The starting design is a 120-residue nanobody (VHH) modelled against the MIT domain of the calpain-like protease PalB from Emericella nidulans. All structures and binding outcomes described here are computed, and none has been tested by experiment.

Target sequence: MSRTSSAPSQKSLISRALKAERDVITASSQSQALDAAIDAAEHYMKALALTSSSKDRNVLDAKCKEWLTRAEKIKGSEDWRSVA

Starting binder sequence: EVQLVESGGGVVQPGGSLRLSCAASGFGANILFEYWYRQAAGIERELIASISRSGRTNYVDSVKGRFTISRDNSENTMYLQMNSLRAEDTGLYYCAATFRDPSGRKDFYWGQGTLVTVSS

Backbone model:
Amino acid sequence: MSRTSSAPSQKSLISRALKAERDVITASSQSQALDAAIDAAEHYMKALALTSSSKDRNVLDAKCKEWLTRAEKIKGSEDWRSVA
Amino acid sequence: EVQLVESGGGVVQPGGSLRLSCAASGFGANILFEYWYRQAAGIERELIASISRSGRTNYVDSVKGRFTISRDNSENTMYLQMNSLRAEDTGLYYCAATFRDPSGRKDFYWGQGTLVTVSS
């Protein structure tokens, strides 16, 4: 049963995170790649907040950590494509 | 110029408590999420807690129930209350933020860290 019509579902947030991951791959600049990597992490964090299953939470937590780590590396590297 | 400055670290015995602070400046109203990370020696930083602009929080399982993230918007300061501390909580604690820069793009910043040592 949905919470409200304006709130995204956990499944919708995961879908948005996956799109953001693809946007990192196709980014044409460091700034675009960084923006997309942060988007992915944030969508996973919002999905994690809606998830109660211990197994599903572990998967989403790992995704959050992965994409914040990628964002950190993208920001700190002149050769950002190799770490994206 | 954006800045995040951590404070409140120190030495505490197992079972003790500490409250970390993270003072933010230069971000205006553009912060999207704030985070606490910790880094044990020789290991990459790990995210342990987050708080959204709306106040929604998340924690990793290892700190859930023991650590509480909160924010005081009037002082632009985020906190991490750490209770029931264990030796494995020892490390450098960093605050971080995601934010929109003046061009509207998302960016990421973290502070220099504050050391927490839990030793018997």
């Amino acid at each position: 049963m949905s919470r409200t019509s304006s709130a995204p579902s956990q499944k919708s947030l995961i879908s948005r995170a996956l799109k953001a991951e693809r946007d990192v791959i196709t980014a044409s600049s460091q700034s675009q790649a960084l923006d997309a990597a942060i988007d992915a992490a944030e969508h996973y964090m919002k999905a994690l907040a809606l998830t109660s299953s211990s197994k599903d939470r572990n998967v989403l937590d790992a995704k959050c950590k992965e994409w914040l780590t990628r964002a950190e590396k993208i920001k700190g590297s002149e050769d950002w494509r190799s770490v994206a | 110029e954006v800045q995040l400055v951590e404070s409140g670290g120190g030495v505490v015995q197992p079972g003790g408590s500490l409250r970390l602070s993270c003072a933010a400046s230069g971000f205006g109203a553009n912060i999207l999420f704030e985070y606490w990370y910790r880094q044990a020696a020789g290991i990459e930083r790990e995210l342990i807690a987050s708080i959204s602009r709306s106040g929604r929080t998340n924690y990793v399982d290892s700190v859930k129930g023991r650590f509480t993230i909160s924010r005081d918007n009037s002082e632009n300061t985020m906190y991490l209350q750490m209770n029931s501390l264990r030796a494995e909580d020892t490390g450098l604690y960093y605050c971080a933020a995601t934010f929109r820069d003046p061009s509207g793009r998302k960016d990421f910043y973290w502070g220099q860290g504050t050391l927490v040592t839990v030793s018997s």

Residues are numbered sequentially along each chain, not by an antibody scheme. The binder lies across the target's helices. In CDR1, Phe33 rests on target Glu42, Met45 and Lys46, and Tyr35 on target Met45 and Leu68. CDR2 meets target Leu48 and Ala49. In CDR3, Thr98 and Lys106 engage target Ile38 and its acidic neighbours, while Asp107 and Phe108 reach target Lys75. Framework residues Glu44 and Arg45 form salt bridges with target Lys73 and Glu72, respectively.

Each mutant is built on and compared with the template, the best design up to that point.

## Mutant 1

Relative to the starting template, the mutant carrying p.Arg105Ile and p.Lys106Asn probably binds far worse. Binder Arg105 only grazes the target, whereas Lys106 lies along target Asp35, Ile38 and Asp39 and forms salt bridges with Asp39 and Glu42. The mutant cannot be placed reliably. Loss of positive charge opposite this acidic patch is a plausible cause, and the template is kept.

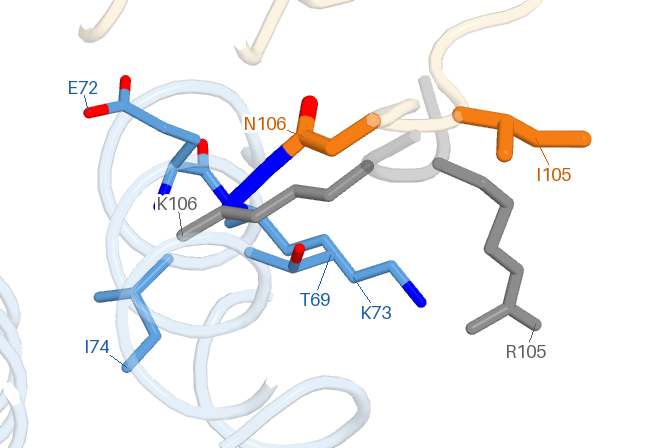
Edits p.Lys106Asn and p.Arg105Ile, with the old binder laid onto the new pose, old side chains in gray, new ones in orange, and target Thr69, Glu72, Lys73 and Ile74 in blue. Only one of the repeated predictions is pictured each time, with dashes for its possible hydrogen bonds; the description keeps to bonds found in a majority of the models.

## Mutant 2

The p.Phe33Ala, p.Phe108Leu mutant is predicted to bind more avidly than the template. Binder Ala33 gives up the ring's contacts with target Glu42, Met45 and Lys46. Binder Leu108 sits against target Ala71 and Glu72 instead of Leu68, keeping the backbone hydrogen bond to Lys75. Smaller side chains may let the loops seat more comfortably, although neither edit can be credited alone. Both are carried forward.

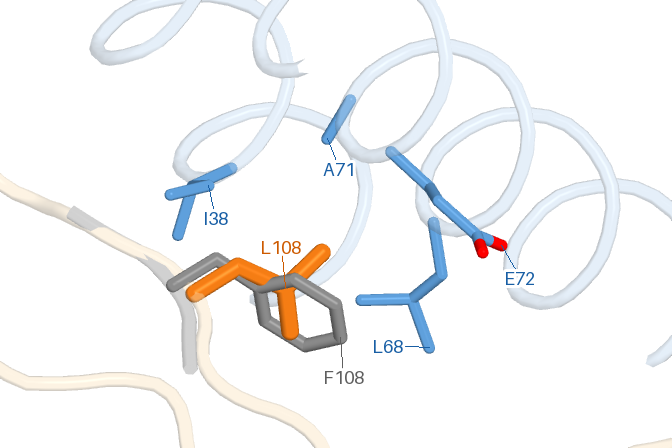
Edit p.Phe108Leu with target Ile38, Leu68, Ala71 and Glu72.

## Mutant 3

The binder is changed by p.Ser54Glu and p.Arg56Leu, and the predicted result is enhanced binding. Binder Ser54 has no lasting partner, but Glu54 forms a salt bridge with target Lys46. Binder Leu56 keeps the contact with target Ala49, and binder Ala33 now reaches target Met45. A less positive CDR2 presumably suits the nearby lysine, while leucine matches the nonpolar alanine. Both edits enter the template.

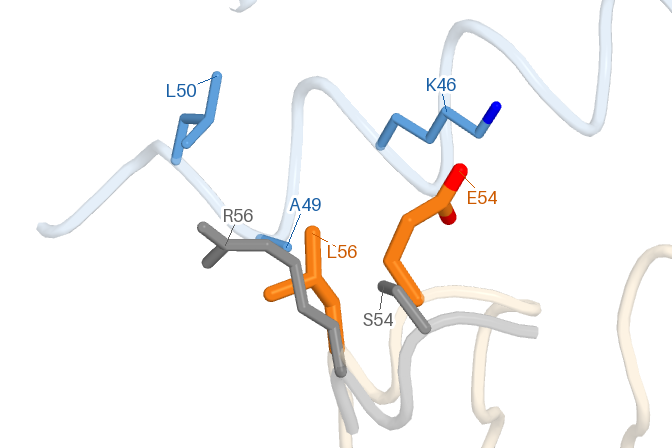
Edits p.Arg56Leu and p.Ser54Glu with target Lys46, Ala49 and Leu50.

## Mutant 4

The edit p.Leu108Ser is expected to lower affinity sharply. Serine keeps the backbone hydrogen bond to target Lys75 but loses the packing against Ala71. The binder shifts, and although it finds some new contacts, its Glu54 parts from target Lys46. This single edit suggests that position 108 needs nonpolar bulk to hold the binder in register. Leucine stays.

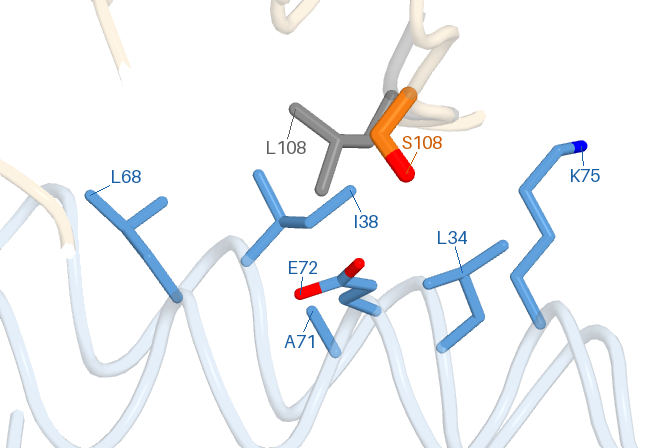
Edit p.Leu108Ser with target Leu34, Ile38, Leu68, Ala71, Glu72 and Lys75.

## Mutant 5

For p.Asn30Thr with p.Leu32Ser, the computed change in binding is negligible. Binder position 30 makes no sustained contact, and position 32 only brushes target Glu42 with either side chain. Elsewhere, binder Leu47 gains contact with target Leu68, while binder Lys106 loses packing against target Asp35 and Asp39. Neither edit is retained.

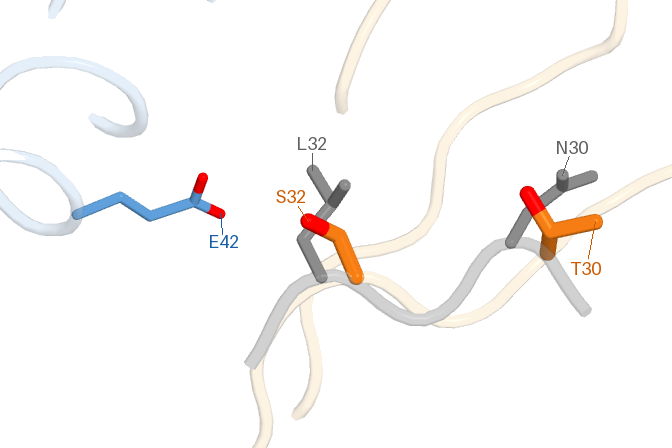
Edits p.Leu32Ser and p.Asn30Thr with target Glu42.

## Mutant 6

Relative to the template, p.Gly104Arg probably binds about the same. The glycine lightly touches target Asp35, and the arginine finds no stable partner. Binder Arg105 gains a salt bridge to that aspartate while binder Lys106 loses its backbone hydrogen bond to it, changes that may cancel. The template stands.

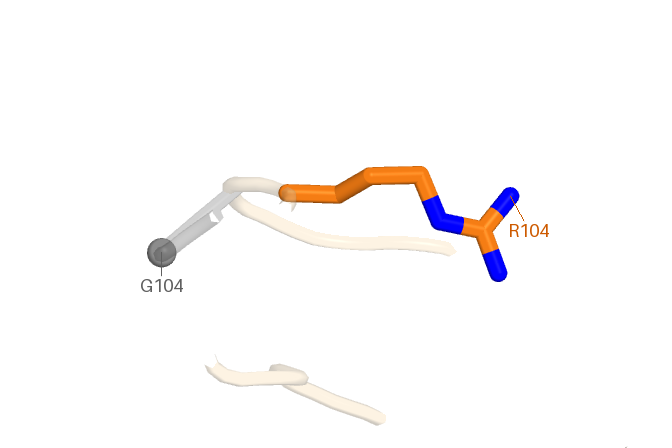
Edit p.Gly104Arg, with the old binder laid onto the new pose and no target residue near enough to draw.

## Mutant 7

The p.Leu32Phe, p.Asn58Arg mutant is predicted to bind about as well as the template. Binder Phe32 settles against target Glu42. Binder Arg58 trades a hydrogen bond to the backbone of target Met45 for a salt bridge with target Asp61, but also approaches the like-charged target Arg57. The bridge from binder Glu54 to target Lys46 is lost, so the gains appear to be offset. The edits are dropped.

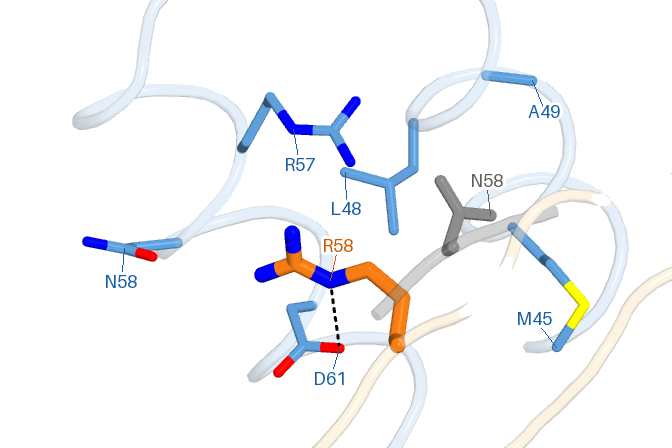
Edit p.Asn58Arg with target Met45, Leu48, Ala49, Arg57 and Asp61.

## Mutant 8

The binder is changed by p.Tyr109Asp, and a slight enhancement of binding is predicted. Both side chains make only marginal contact with target Lys75, while binder Arg105 gains packing against target Ser31. A negative charge near the lysine may add weak attraction even without a salt bridge. The edit is carried forward.

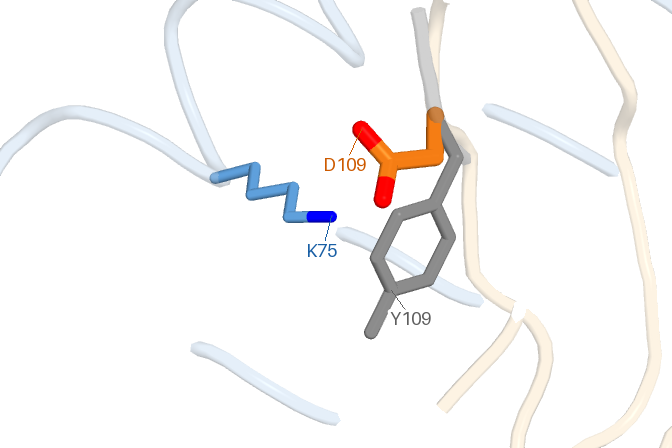
Edit p.Tyr109Asp with target Lys75.

## Mutant 9

The edit p.Arg105Asn is expected to leave affinity essentially intact. The arginine rests on and hydrogen-bonds to target Ser31, whereas asparagine merely skims Ser31 and Asp35. Binder Lys106 also loses its backbone hydrogen bond to target Asp35. These interactions therefore seem dispensable. The template is unchanged.

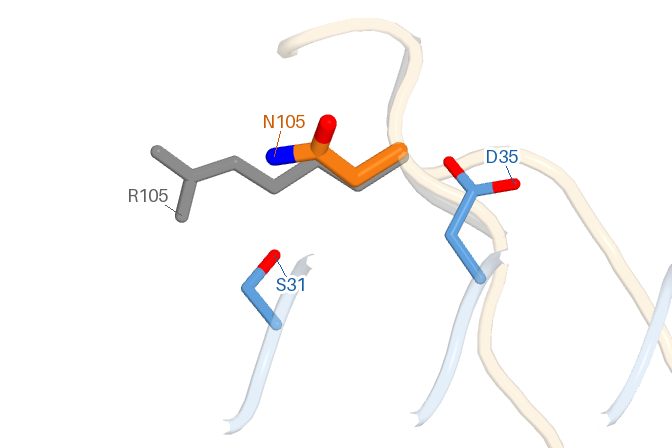
Edit p.Arg105Asn with target Ser31 and Asp35.

## Mutant 10

For p.Arg105Leu with p.Lys106Ile, the computed change in binding is a large decrease. No dependable binding arrangement emerges. Leucine cannot reproduce the arginine's hydrogen bond to target Ser31, nor isoleucine the lysine's salt bridges to target Asp39 and Glu42. Because binder Arg105 is replaceable in mutant 9, loss of Lys106 is the likelier cause. Both edits are discarded.

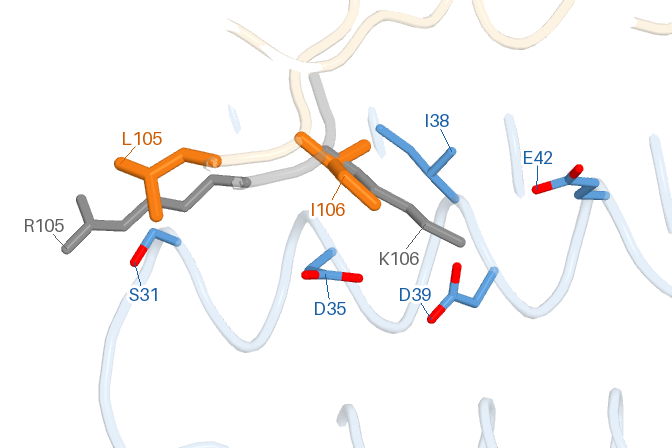
Edits p.Lys106Ile and p.Arg105Leu with target Ser31, Asp35, Ile38, Asp39 and Glu42.

## Mutant 11

Relative to the template, the p.Glu54Trp, p.Lys106Tyr mutant probably binds far worse. Uncharged aromatic rings replace the binder's partners for target Lys46, Asp39 and Glu42, and its placement becomes uncertain. Bulk apparently cannot stand in for complementary charge, though the two edits are not separated here. The template is kept.

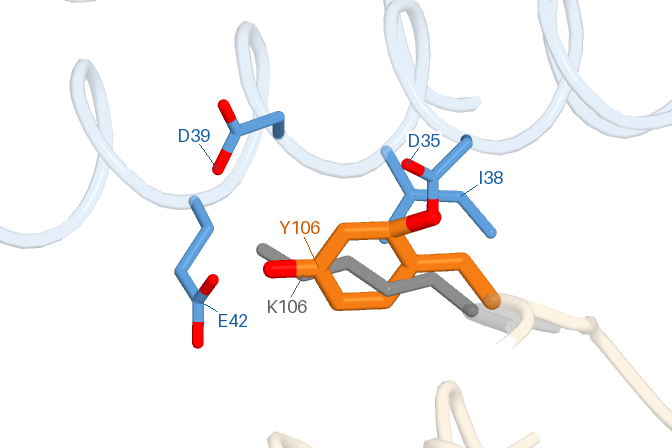
Edit p.Lys106Tyr with target Asp35, Ile38, Asp39 and Glu42.

## Mutant 12

The p.Tyr35Val, p.Thr98His mutant is predicted to bind less avidly than the template. Binder Tyr35 covers target Met45 and Leu68, but valine scarcely reaches Leu68. Binder His98 still meets target Ile38. The framework gains contacts around target Glu72, while binder Ala33 and Asn58 lose theirs with target Met45. Poorer coverage of this hydrophobic patch may explain the decline, although the histidine could contribute. Neither edit is kept.

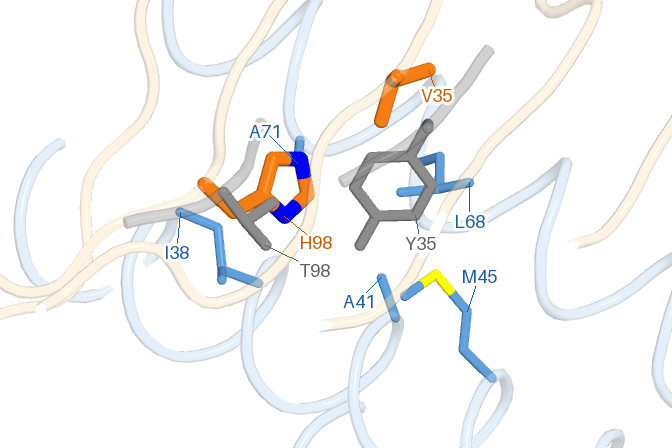
Edits p.Thr98His and p.Tyr35Val with target Ile38, Ala41, Met45, Leu68 and Ala71.

## Mutant 13

The binder is changed by p.Leu32Ser and p.Thr57Ile, and modelled binding is enhanced. Binder Ser32 turns a glancing contact with target Glu42 into a hydrogen bond, while position 57 stays at the fringe of target Ala49. Binder Leu56 now also rests on target Lys46, and binder Asp109 forms a salt bridge with target Lys75. The same serine brings neither that hydrogen bond nor a gain in mutant 5, so any benefit from it seems to depend on context. Both edits enter the template.

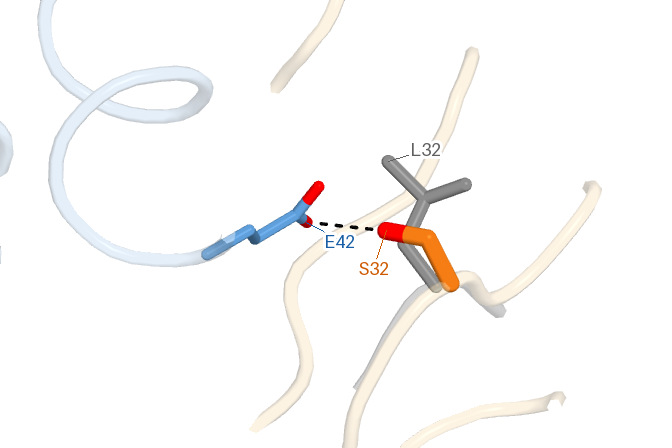
Edit p.Leu32Ser with target Glu42.

## Mutant 14

Together, p.Ala29Phe and p.Phe99Val are expected to leave affinity much as it is. Neither position engages the target consistently, before or after. Binder Arg105 gains a salt bridge to target Asp35, and binder Leu108 loses contact with target Ala71. The edits are not adopted.

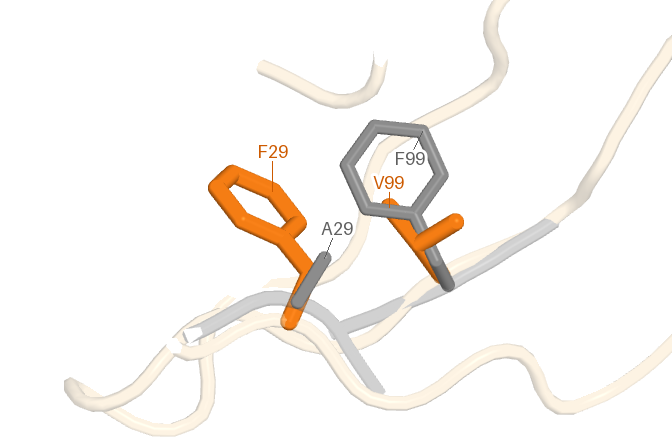
Edits p.Ala29Phe and p.Phe99Val, with no target residue near enough to draw.

## Mutant 15

For p.Ser32Lys with p.Leu108Met, no appreciable change in binding is computed. Binder Lys32 loses the hydrogen bond to target Glu42, and binder Asp109 its salt bridge to target Lys75. Binder Met108 keeps the backbone hydrogen bond to that lysine and lies against target Ile38 and Ala71. Methionine plausibly supplies the nonpolar bulk that serine lacks at position 108. The template stands.

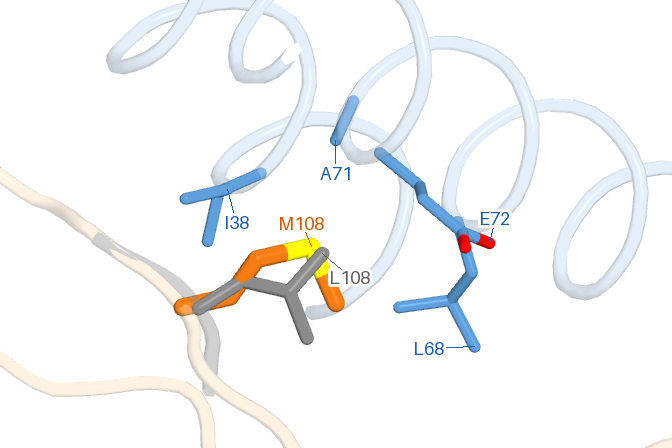
Edit p.Leu108Met with target Ile38, Leu68, Ala71 and Glu72.

## Mutant 16

Relative to the template, p.Glu34Met probably binds about the same. Neither side chain makes lasting contact with the target. The salt bridge from binder Asp109 to target Lys75 again disappears without evident cost, which suggests that it contributes little. Glutamate is retained.

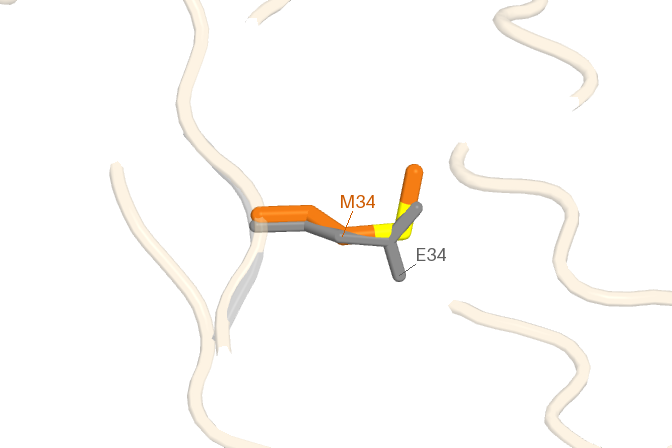
Edit p.Glu34Met, with no target residue near enough to draw.

## Mutant 17

The p.Thr98Leu mutant is predicted to bind about as well as the template. Threonine touches target Ile38 and hydrogen-bonds to Glu42, whereas leucine forgoes that bond and spreads over target Ile38, Glu42 and Leu68. Binder Asn58 also loses contacts with target Met45 and Ala49. Broader packing may compensate for these losses. The edit is not carried forward.

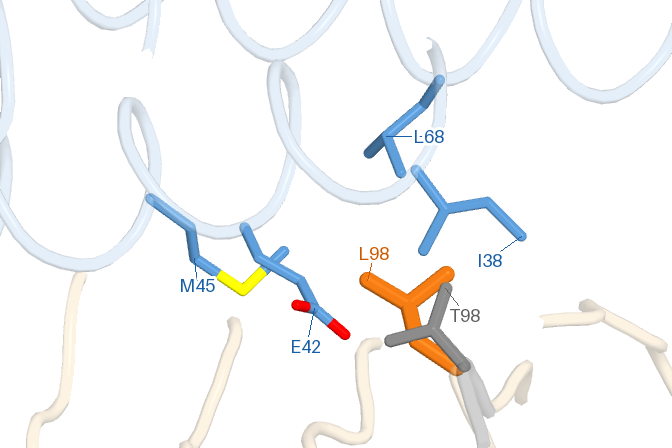
Edit p.Thr98Leu with target Ile38, Glu42, Met45 and Leu68.

## Mutant 18

The binder is changed by p.Asn58Leu and p.Thr98Glu, and the predicted result is severely impaired binding. The mutant has no reliable position on the target. Leucine cannot make the hydrogen bonds that binder Asn58 forms with the backbone of target Met45 and Ala49. Glutamate would put a negative charge beside target Glu42, the threonine's former partner. Either effect could be responsible, and both edits are discarded.

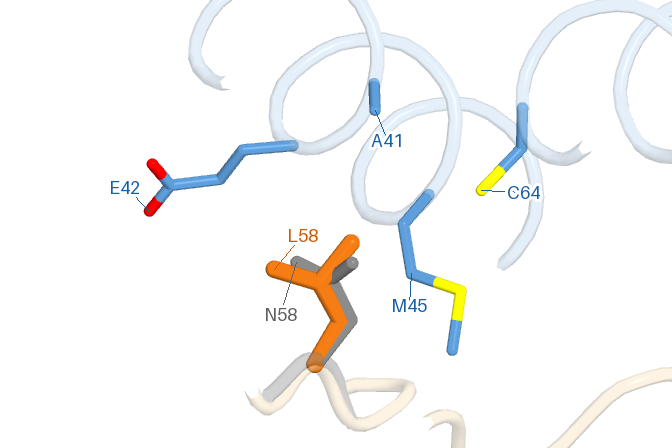
Edit p.Asn58Leu, with the old binder laid onto the new pose, shown with target Ala41, Glu42, Met45 and Cys64.

## Final design

The best design is mutant 13, which is predicted to bind far better than the starting design and has a confidently modelled interface. It carries p.Leu32Ser, p.Phe33Ala, p.Ser54Glu, p.Arg56Leu, p.Thr57Ile, p.Phe108Leu and p.Tyr109Asp.

Final binder sequence: EVQLVESGGGVVQPGGSLRLSCAASGFGANISAEYWYRQAAGIERELIASISREGLINYVDSVKGRFTISRDNSENTMYLQMNSLRAEDTGLYYCAATFRDPSGRKDLDWGQGTLVTVSS

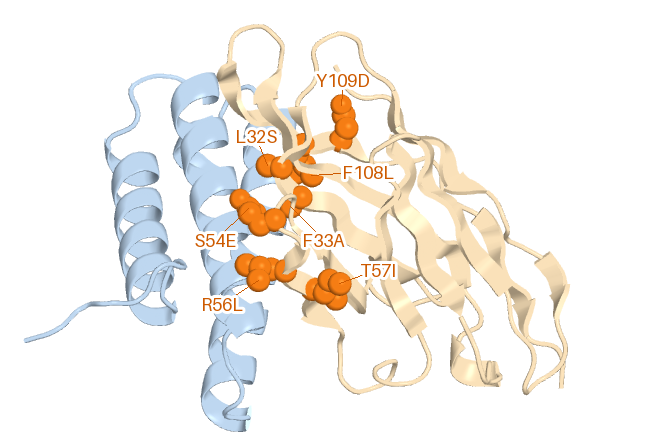
The whole final complex, with the target in pale blue, the binder in pale orange and side chains that differ from the start as orange spheres.

The predictions favor a binder that covers the target's nonpolar centre and matches the charges around it. Binder position 108 needs a sizeable hydrophobic side chain, such as leucine or methionine, against target Ala71. Lysine is favored at binder position 106, facing target Asp39 and Glu42, since every mutant lacking it fares far worse, although each also carries another edit. Paired edits likewise support binder Tyr35 over target Met45 and Leu68, a small residue at binder position 33, and binder Glu54 and Leu56 beside target Lys46 and Ala49.

Elsewhere in the binder, position 58 accepts asparagine or arginine, position 98 accepts threonine or leucine, and aspartate at 109 helps slightly. Position 32 tolerates varied side chains, and the edits tried at 29, 30, 34, 99 and 104 change little. The predictions argue against a small polar residue at 108 and against removing the charge at 106. More tentatively, they disfavor shrinking binder Tyr35, making position 58 nonpolar, or placing an acid at position 98 next to target Glu42.